Designing a minibinder against malonyl-[acyl-carrier protein] O-methyltransferase

The target is malonyl-[acyl-carrier protein] O-methyltransferase, an enzyme of biotin biosynthesis. The site combines a helical stretch near its N-terminus with neighboring strands and loops. The starting binder had 76 residues, forming two helices and a short tail.

Target sequence: MTTPDLSPGFLHATRTSYDAMAPAYVDFARGELAAKPLERALLSTFAELAAAGGGGLPVADVGCGTGRVTGHLHGLGRGLDLFGIDLSPQMVAVARQEHPGLRFEEGSMLALDLPDASLGGLLAWYSTIHVPDEELPRAFAEFHRVLAPGGYVQLGFQAGDEPVRRTEAWGLEISLVFHRRQPERIAELLRDAGLEVVSRVWRERETDGPFPERAPQGFVLARRPIVSGGCEDGDISATD

Starting binder: SDAEEDQQALDMLDELEKAKMAVMKMIQEYEEMLDNMGEDDEEYAGKMAVYQALVALLYALFKEYFKYMYMLGPGN

A model of the two together, with the target as the first chain:
Amino acid sequence: MTTPDLSPGFLHATRTSYDAMAPAYVDFARGELAAKPLERALLSTFAELAAAGGGGLPVADVGCGTGRVTGHLHGLGRGLDLFGIDLSPQMVAVARQEHPGLRFEEGSMLALDLPDASLGGLLAWYSTIHVPDEELPRAFAEFHRVLAPGGYVQLGFQAGDEPVRRTEAWGLEISLVFHRRQPERIAELLRDAGLEVVSRVWRERETDGPFPERAPQGFVLARRPIVSGGCEDGDISATD
Amino acid sequence: SDAEEDQQALDMLDELEKAKMAVMKMIQEYEEMLDNMGEDDEEYAGKMAVYQALVALLYALFKEYFKYMYMLGPGN
């Protein structure tokens, strides 16, 4: 992966590698959202809905990496209580350096260390792309569990039918899979987890410009329903 | 074909990873040499220049690596 080898022979080189890696990634990614007007519109819409419907509860950027999108959402000025979660302690360290006014924590979308119904919004922006298909229901069950009723979840991912696999590197068996998924299938899985799908977007790949793509991009917005359909005639007093 | 282009990007990632590791090893060697020299050593300036070039190369290799990672799949 992008994390340097931490063996004893690389301790000093590890610091130098980190010193080069983090600025290189930050510089590479700096203009990406500026180049993607549809993505900015989708993030703005998510921020607006989370602010209006999230009950003032925190909003999590799950799989936040360096905090680039966490920072972008913060800069929209909607007063969201934002924090980021990433599996990689290296990424969390970079995010804290890049965004010292925002909170970042280590964690996994397969088992979020958050109470039930504690979030007003959840962003999984290109963070499910390495999660195997068989684990997606577990992740989406966690998204449902931690969202409060009325809370929104926004996913961004690579669109397509077939994964791209790398099964060996450096004489070690490793598996790196770039999952390319149908927005319709993601929507189905989100519904199976109890979420109400609001929108599905397929954006054709962009092969020109500074951020060329090999695949189309997919986006799904969903909401944890406010439970309103189970009310019987005469059971109005439960609304207190 | 799309599969061939994806494989070409994966092959480039492998080559970039090998290059990053080799450059990191060279950086470590130059750091040790420089740590064992005085700044007044007649070879110090030359070795420092090579060291700085290696660090710049590593930065460029990381940027290229991220480009190919992004082409296969944008990340957060």

In the starting model, the binder's first helix presented acidic side chains to the target's R166, R180 and R214. Its second helix lay along the target's A20 to F28, and its tail reached the target's D61 and W125. All structures, and all gains, losses and neutral results below, were computed rather than measured. Each mutant carried two binder substitutions and was compared with the baseline, the best design up to that point.

1. F66I/Y70L was predicted to weaken binding greatly. The binder's F66 had rested on the target's A24, Y25 and F28, while its Y70 touched F28 and F211 and hydrogen-bonded to E32. Smaller aliphatic side chains probably could not replace these rings, and leucine has no hydroxyl. The mutant could not be placed reliably, so its contacts were unknown.

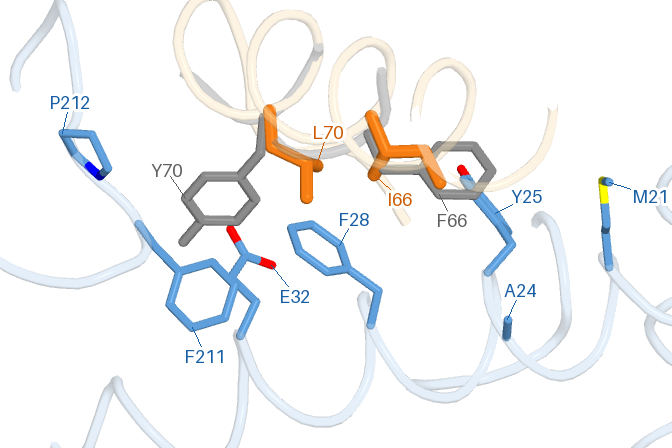
F66I/Y70L near the target's Y25, F28, E32 and F211, with old side chains gray, new ones orange and target residues blue. Throughout, dashed lines are the polar contacts of just the one model drawn; only those that persist from model to model count as bonds in the text.

2. With M24D/K63I, the modelled interface improved greatly. Methionine had simply touched the target's S17, whereas aspartate hydrogen-bonded to it and to the backbone of A13. Isoleucine kept the lysine's contact with the target's A24 and added F28. Each side chain seemed better matched to its surroundings, one polar and one hydrophobic, though their contributions could not be separated. This mutant became the baseline.

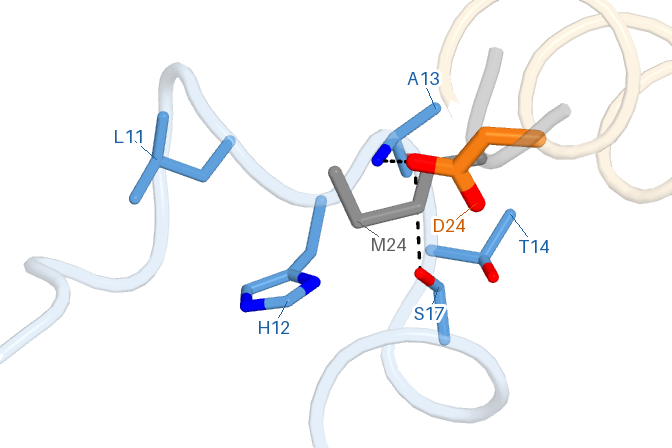
M24D beside the target's H12, A13, T14 and S17.

3. P74G/N76Q left computed binding about the same. Glycine only grazed the target's Y126 and Q158, against which proline had sat. Glutamine gave up the asparagine's hydrogen bonds to the target's D61 and G63, bonding through its own backbone to Y25 and R68 instead. The tail apparently had more than one workable arrangement, and the baseline was kept.

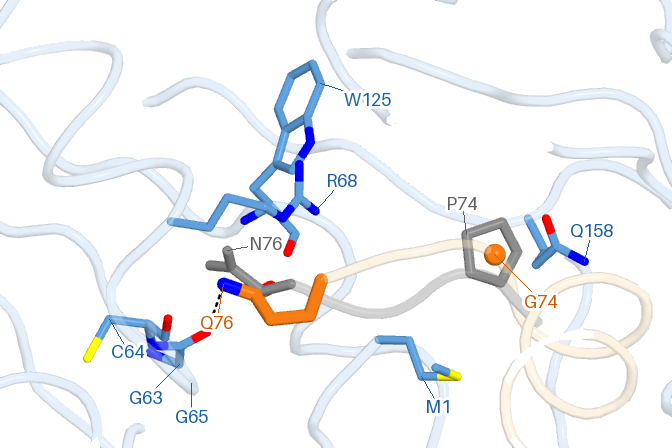
P74G/N76Q with the target's G63, R68, W125 and Q158.

4. Computed binding went down with D14A/E17K. Both of the binder's acids had formed salt bridges with the target's R166. Alanine made no lasting contact, and lysine paired with the target's E168 while staying against W170. The new salt bridge apparently did not make up for removing the negative charge around the arginine.

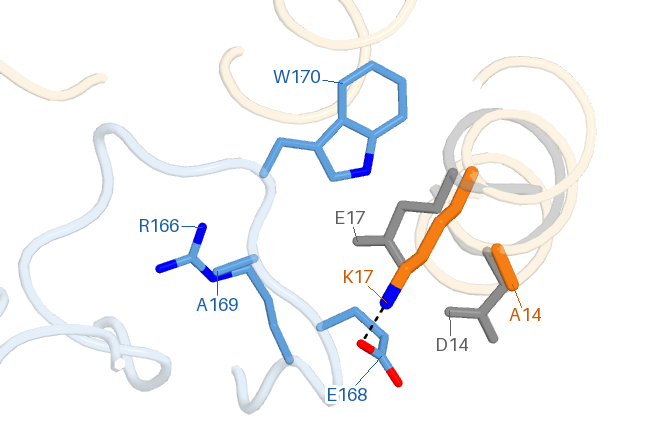
D14A/E17K near the target's R166, E168 and W170.

5. I63T/K67E was expected to reduce affinity. Threonine lost the isoleucine's contact with the target's A24 and scarcely reached F28. At position 67, lysine had lain against the target's P212, while glutamate lay against F28. A smaller polar residue and a carboxylate were plausibly poor partners for this hydrophobic surface.

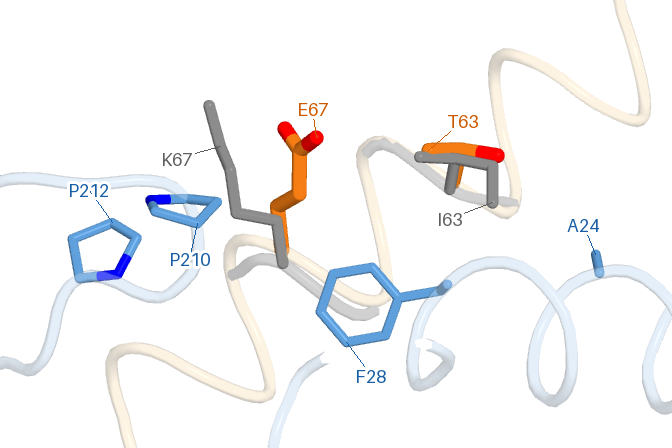
I63T/K67E near the target's A24, F28 and P212.

6. The modelled interface deteriorated with D14N/D24M. Asparagine, similar in shape to aspartate but uncharged, lost the salt bridge to the target's R166, and the binder's E17 lost its bridge too. Restoring methionine at position 24 kept a contact with the target's A13 but removed the hydrogen bonds to A13 and S17. Either set of lost polar interactions could have been responsible.

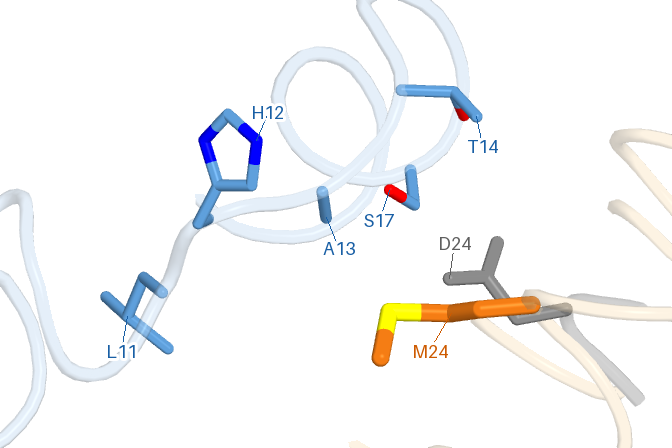
D24M beside the target's H12, A13 and S17.

7. For K67I/P74S, computed binding went down sharply. Isoleucine touched the target's F28 in place of P212, and serine gave up the proline's packing against Y126 and Q158. The binder's E17 also lost its hydrogen bond to the target's W170. Since a mutant lacking the proline had been tolerated earlier, suspicion fell on position 67 or on serine specifically, but the contacts did not explain the size of the drop.

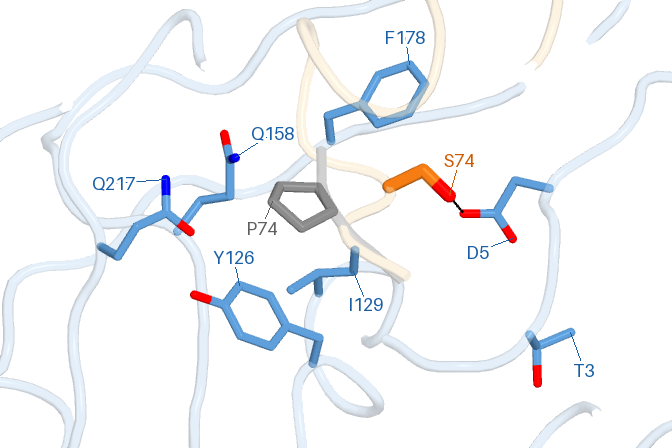
P74S near the target's Y126, I129 and Q158.

8. E31R/Y65Q was predicted to weaken binding. The binder's E31 had touched the target's T14 and hydrogen-bonded to T16, while its Y65 hydrogen-bonded to R166 and leaned on W170. Neither replacement held a stable contact. Tyrosine offers both a ring and a hydroxyl, and glutamine probably lacked the reach and flat surface to stand in for it.

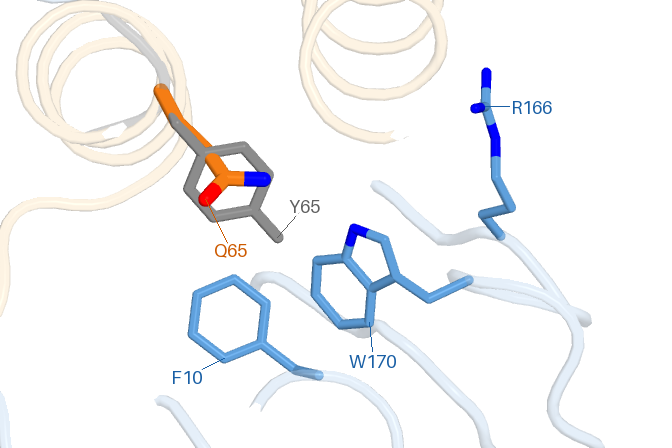
Y65Q near the target's F10, R166 and W170.

9. Computed binding went up with K20L/G75R. Leucine dropped the lysine's hydrogen bonds to the target's L11, H12 and S17 but stayed against W170, a suitable partner for a nonpolar side chain. Arginine kept the glycine's backbone bond to the target's R68 and added packing on Y25 and hydrogen bonds to Y25 and the P4 backbone. The binder's M21 and D24 also gained contact with the target's F10. Additional packing may have outweighed the lost bonds, and the pair was carried into the baseline.

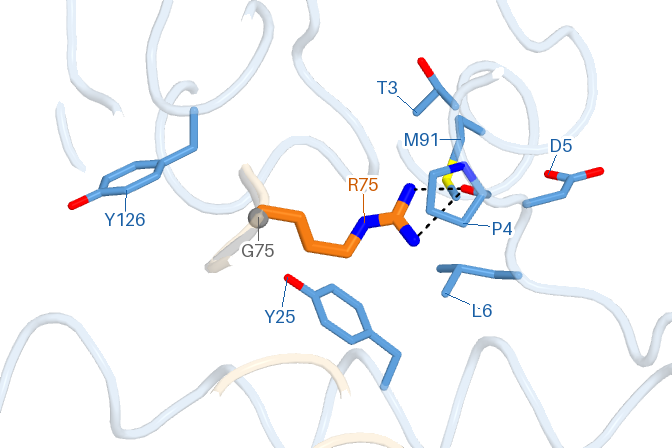
G75R among the target's P4, L6, Y25 and Y126.

10. D24M/P74G was expected to reduce affinity. Methionine still touched the target's F10 and A13 but lost the aspartate's hydrogen bonds to T14 and S17. Glycine again made only glancing contacts, leaving the target's Y126 and Q158. Because P74G had appeared in a neutral pair, position 24 was the likelier cause, although that comparison involved an earlier baseline.

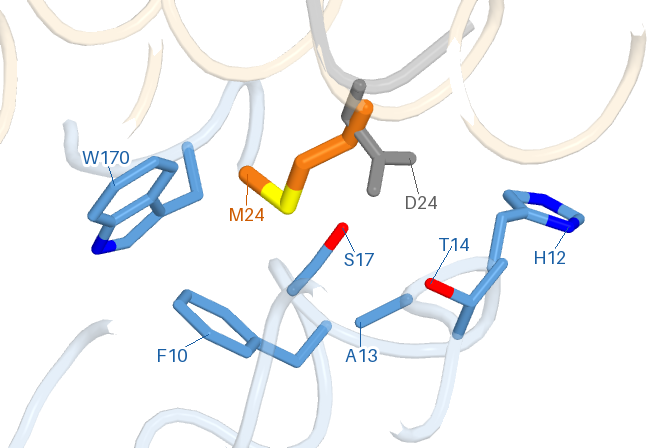
D24M beside the target's F10, A13, T14 and S17.

11. With V55L/N76Q, the modelled interface was essentially unchanged in quality. Leucine only brushed the target's T16, which valine had touched more firmly. Glutamine left the asparagine's site by the target's D61, G63 and W125 and formed backbone hydrogen bonds with Y25 and T66. Alternative bonds again seemed to compensate at the tail's end, and the baseline stood.

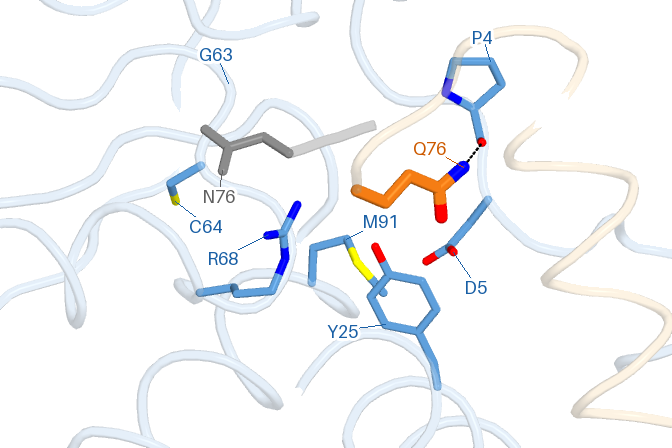
N76Q near the target's Y25, G63, C64 and R68.

12. E5Q/R75Q had no clear effect on predicted affinity. At position 5, glutamine replaced salt bridges to the target's R205 and R214 with a hydrogen bond to R214. At position 75, it kept the backbone bond to the target's R68 and traded P4 and Y25 for a hydrogen bond to H130. Neither charge appeared essential, but the mutant was not adopted.

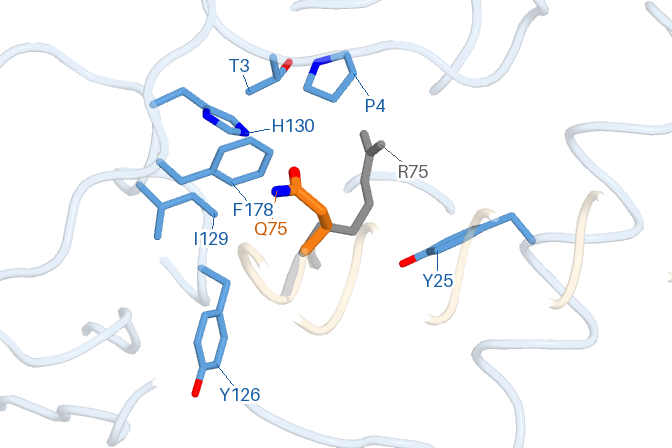
R75Q near the target's P4, Y25 and H130.

13. The modelled interface deteriorated with D24N/N76Q. Asparagine at position 24 preserved the aspartate's hydrogen bonds to the target's T14 and S17, while glutamine again exchanged D61 and G63 for Y25 and T66. N76Q had been tolerated in other pairs, so the carboxylate at 24 may have mattered, perhaps as a stronger hydrogen-bond acceptor. The local contacts alone did not account for the decline.

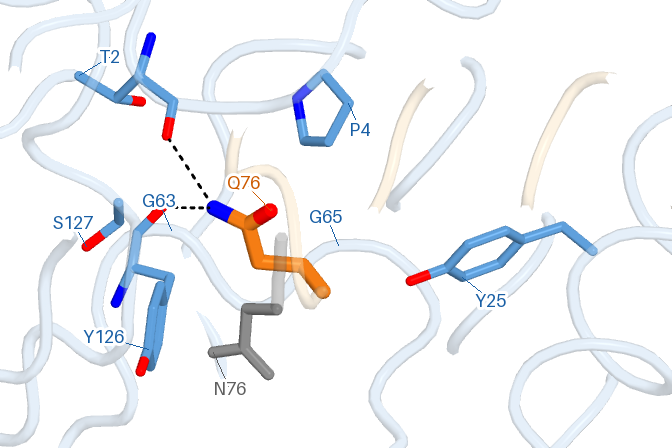
N76Q near the target's P4, Y25, G63 and G65.

14. E17K/Y65L sent computed binding down. Lysine stayed against the target's A169 and W170 but lost the glutamate's salt bridge to R166 and hydrogen bond to the W170 backbone. Leucine had no persistent contact where tyrosine had spanned the target's M21 and W170. Losing an aromatic ring and placing a positive charge near an arginine were both plausible costs.

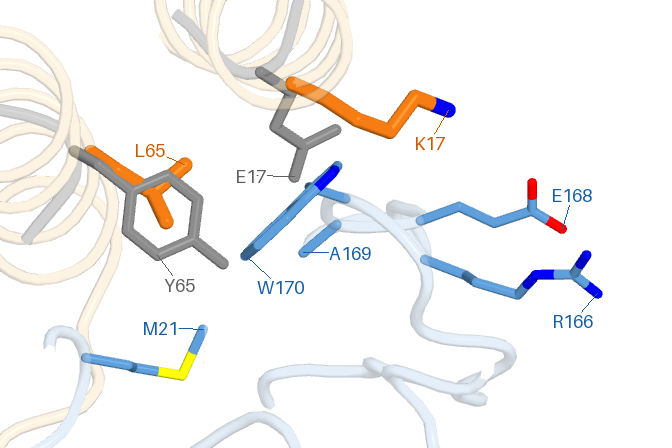
E17K/Y65L near the target's M21, R166 and W170.

15. L20K/D24E was predicted to weaken binding. The restored lysine hardly reached the target's W170, against which leucine had sat. Glutamate kept the aspartate's hydrogen bond to the target's S17 but lost F10, A13 and T14. Its charge was the same, so the extra methylene may have carried the carboxylate out of position.

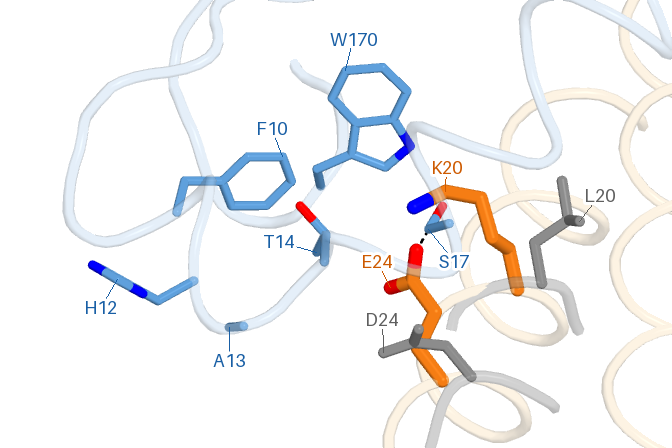
L20K/D24E beside the target's F10, T14, S17 and W170.

16. F66L/R75K was expected to reduce affinity substantially. Leucine retained the target's Y25 and F28 but lost the phenylalanine's contacts with L6, M21 and A24. Lysine left the target's P4 and Y25 and formed a salt bridge with E213, which also put it near the like charge of R203. That repulsion may have contributed, but the earlier large loss with F66I/Y70L pointed toward the missing ring.

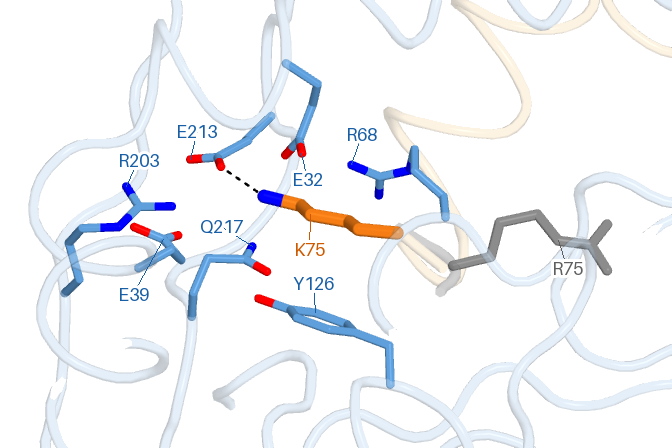
R75K near the target's R68, Y126, R203 and E213.

The best design overall was mutant 9, carrying K20L/M24D/K63I/G75R. Its modelled interface was confidently placed and greatly improved over the start.

Final binder: SDAEEDQQALDMLDELEKALMAVDKMIQEYEEMLDNMGEDDEEYAGKMAVYQALVALLYALFIEYFKYMYMLGPRN

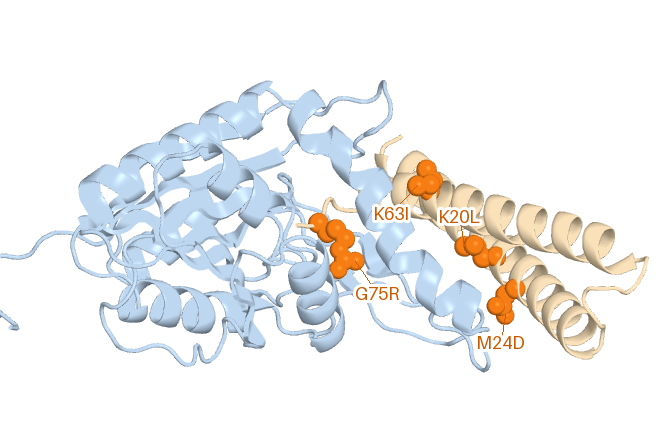
The final complex, with the target pale blue, the binder pale orange and the side chains that differ from the start as orange spheres.

Because substitutions came in pairs, preferences at single positions remain inferences. The predictions favor an aromatic and hydrophobic face on the binder's second helix: F66 over the target's M21, A24, Y25 and F28, Y70 reaching F28 and E32, Y65 between M21 and W170, and I63 against A24 and F28. Every mutant that replaced one of these rings had lower computed binding, most markedly when F66 was involved. Lysine at 67, beside the target's P212, was also favored over the alternatives tried.

On the first helix, the predictions favor acids at 14 and 17 facing the target's R166, leucine at 20 against W170, and glutamate at 31 beside T16. Position 24 appears to need a short carboxylate for the target's T14 and S17, since mutants with methionine, asparagine or glutamate there all fared worse.

Positions 5 and 55 and the tail seemed more forgiving, although mutants containing P74S or R75K fell sharply. The models argue chiefly against shrinking the aromatic residues, making position 63 polar, removing negative charge near the target's R166, and changing the length or charge of the binder's D24.